The target is the HTH-type transcriptional activator HxlR from Bacillus subtilis.

Target sequence: MSRMDDKRFNCEKELTLAVIGGKWKMLILWHLGKEGTKRFNELKTLIPDITQKILVNQLRELEQDMIVHREVYPVVPPKVEYSLTPHGESLMPILEAMYEWGKGYMELIDIDKNVMKESL

Starting minibinder sequence: SVEKLVDKKISSFENQIKGLPIPEENEKAFSKFKKLIKKAAKEGYFKSKDDYDDSMNLLYEIVIEIIEKANQ

Here is the predicted structure of the unmutated complex.
């Protein structure tokens, strides 16, 4: 059952935002897309302001939306890896475009680069 | 010791779901990974923080799912 089944959207862009929106999902996707497969703690280290509880939930939602693949190796101890699905990979050009637009907007409004806490 | 740390964490997880309705699939998954994790702790197989964190997050994710289903 999709996370979207009981939601209503004004347009397809709202659906996209429901998938990738919020404070953390785009950062998670960026690291997985640029750097490849990661274990949980590697992601936590790359995004130091995220709490463990929030990262778990963000990854659960991304997996439920079929954007992130979670591979569990039932060895001793268990090993868990996260990667983008093919559909998740298809989001990377969009994220790159958002990044480039943001850089231009920063210059337009003459904002100090030191307000950018989470670099890509 | 790693074994004491693991046992304490597992007990904490079990306390969080005590008394909640537990779907069969979640019960099976928790039991399976609990056994693997306790074996790893007992036999000294946790070689990195990543190994420990993966194990704890696996159990924690199942706990979250149980709590979410109980609140529906």
């Amino acid at each position: 059952m999709s996370r979207m089944d009981d939601k209503r959207f004004n347009c397809e862009k709202e659906l996209t935002l429901a998938v990738i929106g919020g404070k953390w999902k785009m950062l998670i996707l960026w690291h997985l897309g640029k750097e490849g497969t990661k274990r949980f703690n590697e992601l936590k280290t790359l995004i130091p302001d995220i709490t463990q509880k929030i990262l778990v939930n963000q990854l659960r939602e991304l997996e439920q939306d079929m954007i992130v693949h979670r591979e569990v190796y039932p060895v001793v101890p268990p090993k868990v890896e996260y990667s983008l699905t093919p559909h998740g990979e298809s989001l990377m050009p969009i994220l790159e475009a958002m990044y480039e637009w943001g850089k231009g907007y920063m210059e337009l409004i003459d904002i100090d680069k030191n307000v950018m806490k989470e670099s890509l | 010791s790693v074994e004491k740390l693991v046992d304490k964490k597992i007990s904490s997880f079990e306390n969080q779901i005590k008394g909640l309705p537990i779907p069969e699939e979640n019960e099976k998954a928790f039991s399976k990974f609990k056994k693997l994790i306790k074996k790893a702790a007992k036999e000294g197989y946790f070689k990195s923080k990543d190994d420990y964190d993966d194990s704890m997050n696996l159990l924690y994710e199942i706990v979250i799912e149980i709590i979410e289903k109980a609140n529906q």

All structures are model-generated, and all effects on binding are predicted from them rather than measured.

## Mutant 1: Phe33Asn

Phe33Asn is expected to bind the target more tightly than the starting design. Binder Phe33, in helix 2, lies against target Val72 and Pro78, whereas the smaller, polar asparagine only grazes Pro78. Elsewhere, binder Glu61 gains a backbone hydrogen bond with target Arg60, and binder Lys39 leaves target Val76. Removing the ring may let the binder settle differently, but the local contacts do not explain the gain. This mutant becomes the parent.

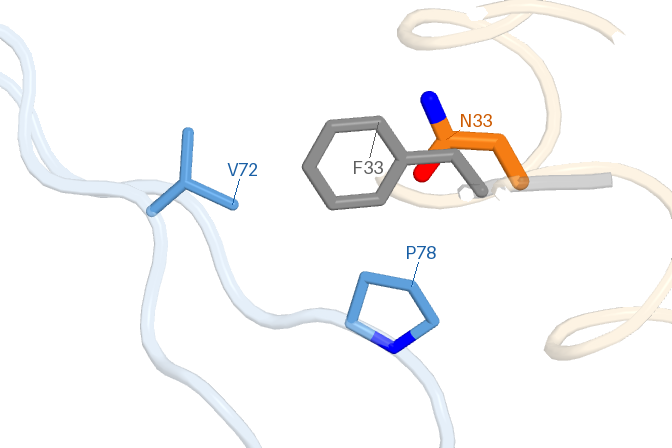
Phe33Asn beside target Val72 and Pro78, with the old side chain in gray, the new one in orange and target residues in blue. Dashes in these pictures mark polar contacts in a single prediction; the discussion ignores those that don't recur across predictions.

## Mutant 2: Asp54Tyr/Leu58Tyr

With Asp54Tyr/Leu58Tyr, the interface is predicted to become much weaker. In helix 3 of the parent, Asp54 forms a salt bridge with target Arg39 and a hydrogen bond to the backbone of target Val80, while Leu58 rests on target Pro78 and Val80. Neither tyrosine can be placed reliably, so lost charge pairing and crowding are only plausible causes. The parent is kept.

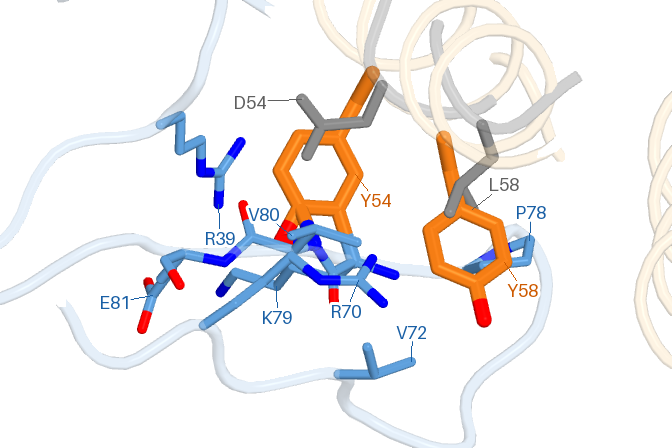
Asp54Tyr/Leu58Tyr with target residues including Arg39, Pro78 and Val80.

## Mutant 3: Glu27Lys/Asn33His

The model suggests that Glu27Lys/Asn33His leaves the interface about as strong as the parent's. Binder position 27, in helix 2, makes no lasting target contact with either charge, and histidine gives up the marginal contact of Asn33 with target Pro78. Neither site appears to contribute much directly, and neither substitution is retained.

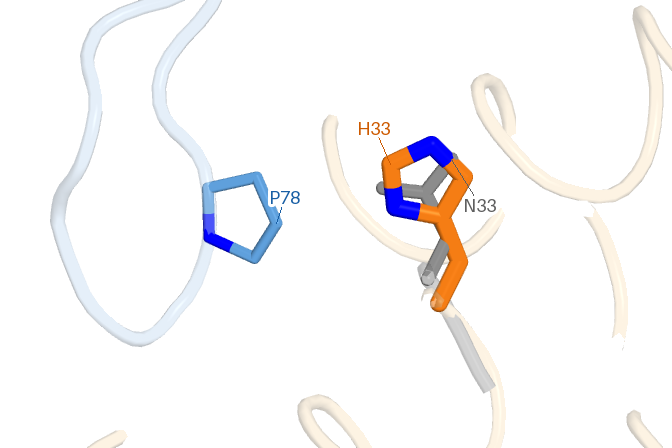
Asn33His near target Pro78.

## Mutant 4: Tyr45Asn/Asp50Glu

Calculations indicate that Tyr45Asn/Asp50Glu is roughly neutral toward complex formation. Tyr45, in a binder loop, leans on target Val76, while asparagine only brushes Val76 and Pro77. In binder helix 3, Glu50 still meets target Arg39 but avoids the like-charge approach of Asp50 to target Glu42. Reduced packing and reduced repulsion may cancel, or both may be minor. The parent is unchanged.

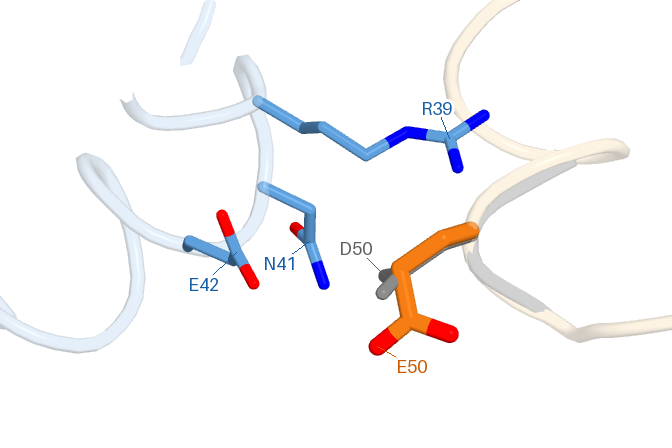
Asp50Glu with target Arg39, Asn41 and Glu42.

## Mutant 5: Asn57Trp/Tyr60Gln

One would expect Asn57Trp/Tyr60Gln to bind far more weakly than the parent. In binder helix 3, Trp57 lies against target Phe40, Gln52 and Val56 but lacks the asparagine's hydrogen bond to Gln52. Binder Tyr60 covers target Gln52, Lys53 and Val56, whereas glutamine scarcely reaches Val56. Either loss could matter, and this pair alone cannot separate them. Both substitutions are dropped.

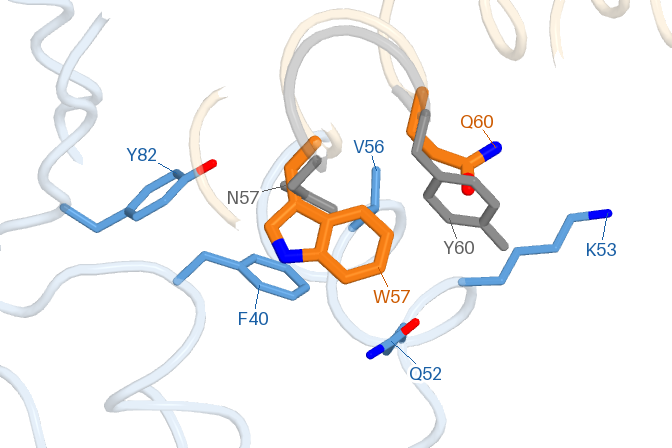
Asn57Trp/Tyr60Gln with target Phe40, Gln52, Lys53 and Val56.

## Mutant 6: Leu58Trp/Glu61Leu

Under Leu58Trp/Glu61Leu, the modelled interface becomes much weaker. Tryptophan at binder position 58 contacts target Arg70 and Val72 instead of Pro78 and Val80. One helical turn along, Leu61 sits against target Val56, Arg60 and Arg70 but loses the glutamate's salt bridge to Arg70 and its hydrogen bonds with target Tyr82 and Arg60. Depriving these polar groups of a partner is probably costly, although the bulky tryptophan may contribute. The parent stands.

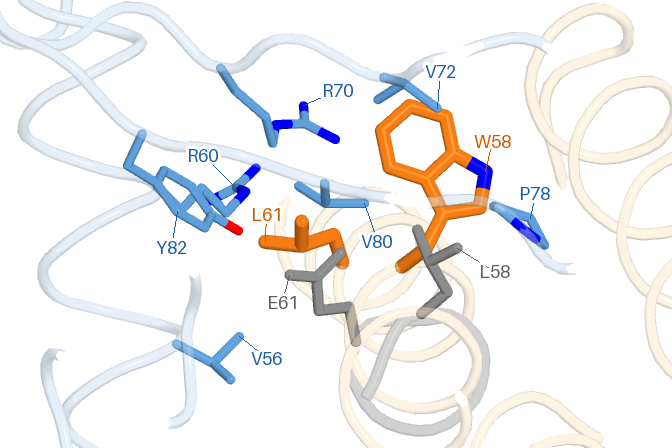
Leu58Trp/Glu61Leu with target residues including Arg60, Arg70, Val72 and Tyr82.

## Mutant 7: Leu58Met/Tyr60Glu

According to the model, Leu58Met/Tyr60Glu greatly weakens the interface. Binder Met58 keeps contact with target Pro78 but not Val80. Binder Glu60 touches target Lys53 and Val56, loses Gln52 and forms no salt bridge with the lysine. These flexible side chains may cover the surface less well than a branched leucine and a flat ring. Neither is carried forward.

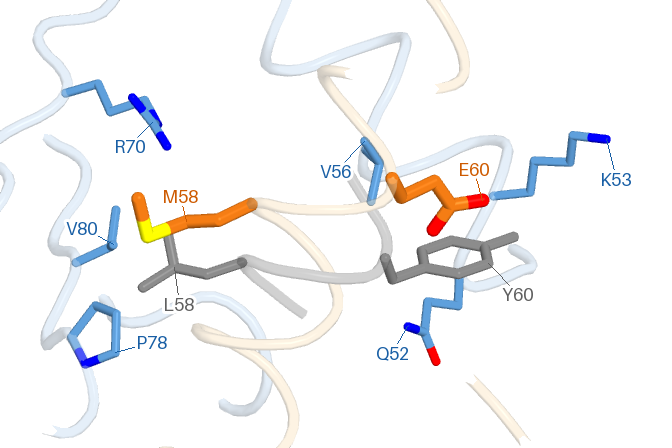
Leu58Met/Tyr60Glu with target Gln52, Lys53, Val56, Pro78 and Val80.

## Mutant 8: Glu65Ser/Glu68Lys

Glu65Ser/Glu68Lys is calculated to strongly disfavor complex formation. Late in binder helix 3, position 65 only skims target Arg60 as either residue. Binder Glu68 forms a salt bridge with that arginine and a hydrogen bond to target Asn57. Lysine loses both and puts a positive charge beside Arg60, although it pairs with target Glu61. The charge reversal is the likelier cause, but it is not tested alone. The parent is retained.

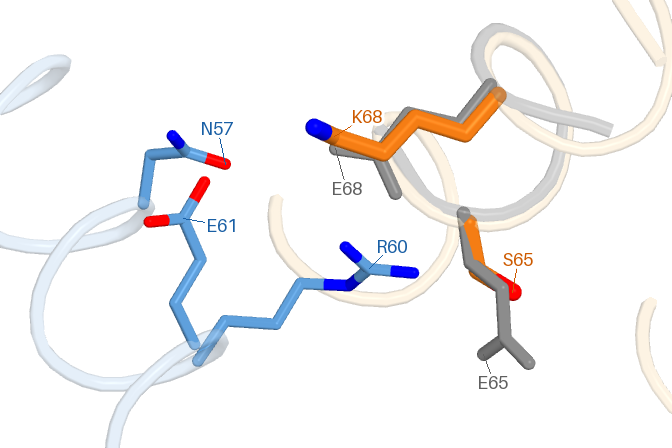
Glu65Ser/Glu68Lys near target Asn57, Arg60 and Glu61, with the old binder superimposed on the new pose.

## Mutant 9: Tyr60Gln

Tyr60Gln alone is expected to bind much more weakly than the parent. The glutamine keeps contact with target Val56 but not Gln52 or Lys53, and binder Glu61 also loses its hold on Val56. A broad ring seems to suit this patch, where it can cover both the valine and the aliphatic portions of polar side chains. The substitution, which could by itself account for the result of mutant 5, is discarded.

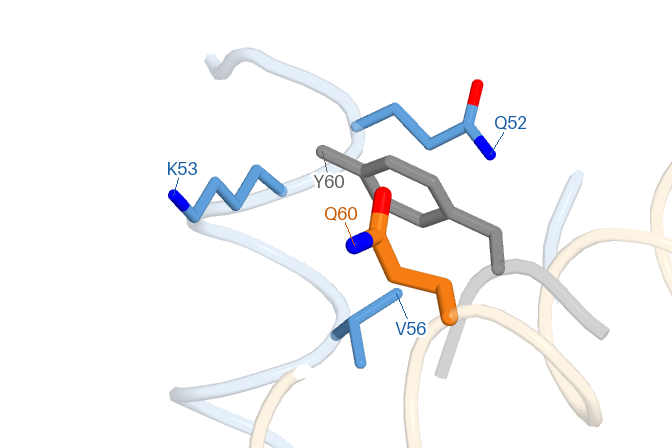
Tyr60Gln with target Gln52, Lys53 and Val56.

## Mutant 10: Tyr60Phe/Ile64Asp

With Tyr60Phe/Ile64Asp, the predicted interface becomes slightly stronger. Binder Phe60 preserves the ring's contacts with target Gln52, Lys53 and Val56. Binder position 64, also in helix 3, trades nonpolar contact with target Val56 for salt bridges to target Lys53 and Arg60. The gain may be small because the new charge pairs come at a cost in packing and desolvation. This mutant becomes the parent.

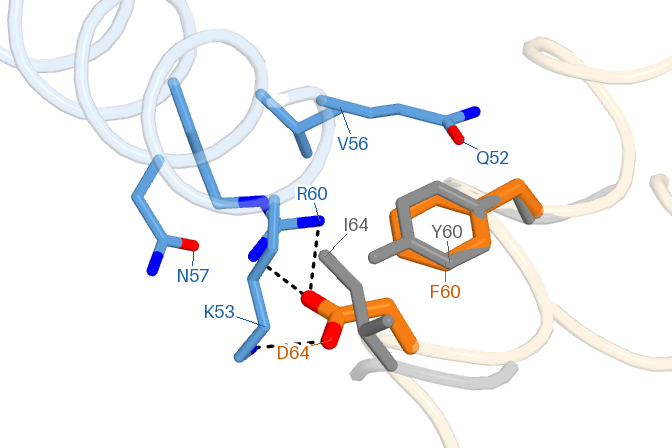
Tyr60Phe/Ile64Asp with target Gln52, Lys53, Val56 and Arg60.

## Mutant 11: Ser31Glu

In the model, Ser31Glu leaves interface strength essentially unchanged. Neither serine nor glutamate at this site in binder helix 2 makes a persistent target contact, which probably explains the indifference. Serine is kept.

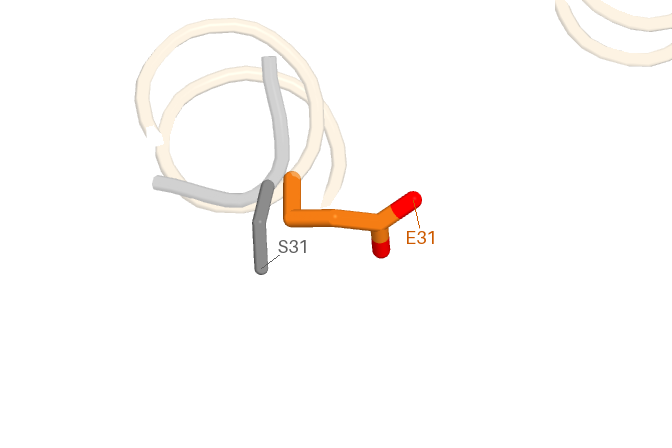
Ser31Glu, with no target residue close enough to be drawn.

## Mutant 12: Phe60Tyr

Calculations find the reversion Phe60Tyr approximately neutral toward complex formation. Both rings lie over target Gln52, Lys53 and Val56, so the hydroxyl appears dispensable. This points to Ile64Asp as the source of the slight gain in mutant 10. The parent keeps Phe60.

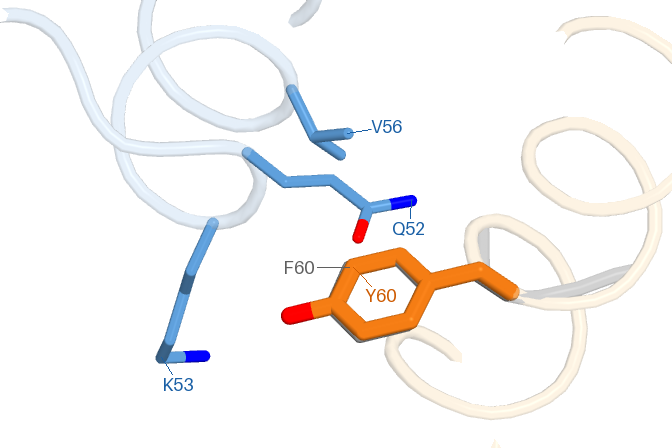
Phe60Tyr with target Gln52, Lys53 and Val56.

## Mutant 13: Ile37Leu/Ser55Leu

One would expect Ile37Leu/Ser55Leu to bind far less tightly than the parent. Ile37, in binder helix 2, rests on target Pro78, a contact that leucine does not sustain. In helix 3, binder Ser55 only grazes target Pro77 and Pro78, while Leu55 presses against Pro78. Binder Leu36 moves from target Pro74 to Val76, and binder Lys39 and Ala40 lose Val76. The fit around this target loop seems disturbed, though neither substitution can be singled out. Both are dropped.

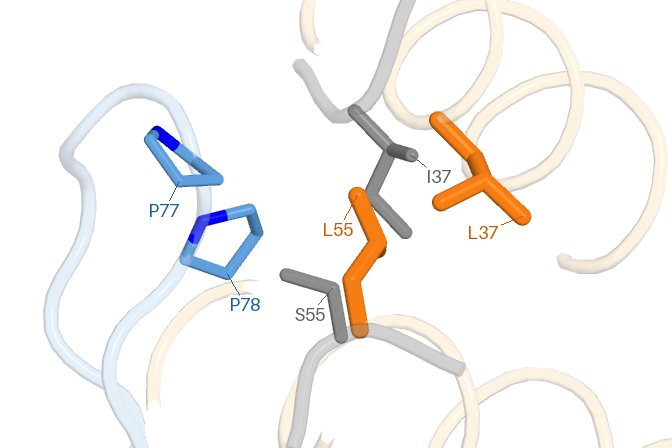
Ile37Leu/Ser55Leu with target Pro77 and Pro78.

## Mutant 14: Asp51Glu/Asp64Val

Under Asp51Glu/Asp64Val, the computed interface becomes much weaker. In binder helix 3, position 51 exchanges a salt bridge with target Arg39 for contact with target Pro77. Binder Val64 lies against target Lys53 and Val56 but cannot form the aspartate's salt bridges to Lys53 and Arg60. Binder Leu36 also loses target Pro74 and Pro78. Since isoleucine at position 64 is only slightly less favorable than aspartate, losing that charge may not explain the whole decline. The parent stands.

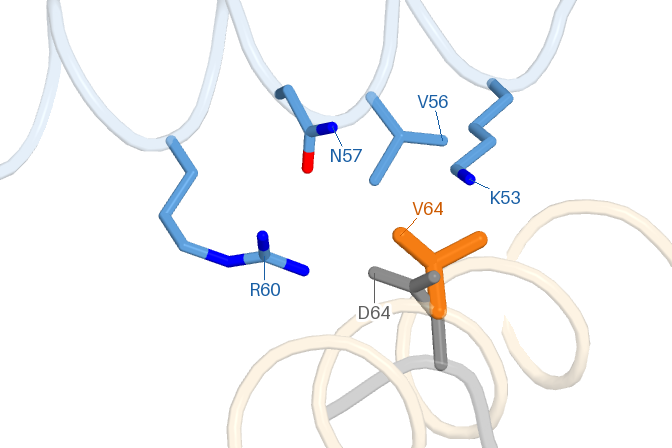
Asp64Val with target Lys53, Val56, Asn57 and Arg60.

## Mutant 15: Tyr45Lys/Asp51Glu

The model predicts that Tyr45Lys/Asp51Glu strengthens the interface. Binder Lys45 only brushes target Val76 and Pro77, where tyrosine rests on Val76, and binder Glu51 again meets target Pro77 instead of pairing with Arg39. These contacts do not explain the gain, and neither substitution can be credited alone. Glu51 is evidently acceptable in this setting, which casts suspicion on Asp64Val in mutant 14. Both substitutions are carried forward.

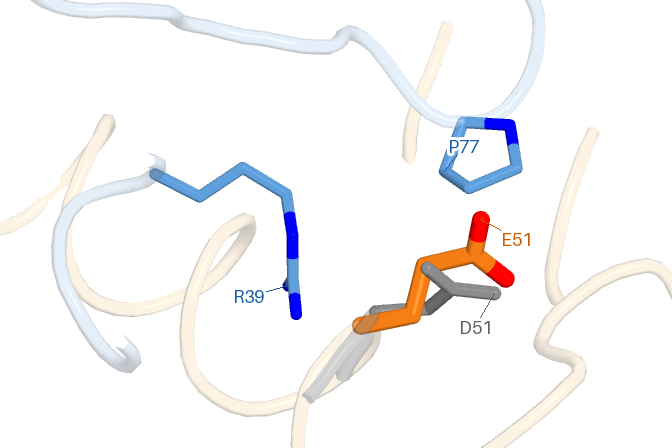
Asp51Glu with target Arg39 and Pro77.

## Final design

The best design is mutant 15, which carries Phe33Asn/Tyr45Lys/Asp51Glu/Tyr60Phe/Ile64Asp. It is predicted to bind far better than the starting design, and its interface is modelled with confidence.

Final sequence: SVEKLVDKKISSFENQIKGLPIPEENEKAFSKNKKLIKKAAKEGKFKSKDEYDDSMNLLFEIVDEIIEKANQ

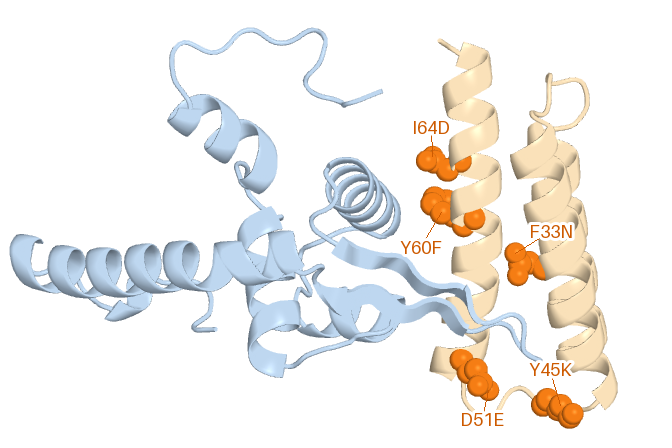
The final complex, with the target in pale blue, the binder in pale orange and side chains that differ from the start as orange spheres.

## What the predictions favor

The predictions favor close nonpolar packing around the target's proline-rich loop. Binder Leu36, Ile37, Ala40, Phe46 and Leu58 together cover target Pro74, Val76, Pro77, Pro78 and the nearby Val80. They also favor an aromatic ring, phenylalanine or tyrosine, at binder position 60, lying over target Gln52, Lys53 and Val56.

Along helix 3, the preferred designs present acids to the target's basic residues: binder Asp54 to target Arg39, Glu61 to Arg70, Asp64 to Lys53 and Arg60, and Glu68 to Lys53 or Arg60. Binder Asp50 and Asn57 add hydrogen bonds to target Asn41 and Gln52, respectively. At the binder's periphery, asparagine is preferred to phenylalanine at position 33, while positions 27, 31 and 45 appear permissive.

The clearest thing to avoid is losing the ring at binder position 60. On the less direct evidence of paired substitutions, the predictions also disfavor removing the acids at binder positions 54, 61, 64 and 68, replacing Ile37 or Leu58, and adding bulk at Ser55.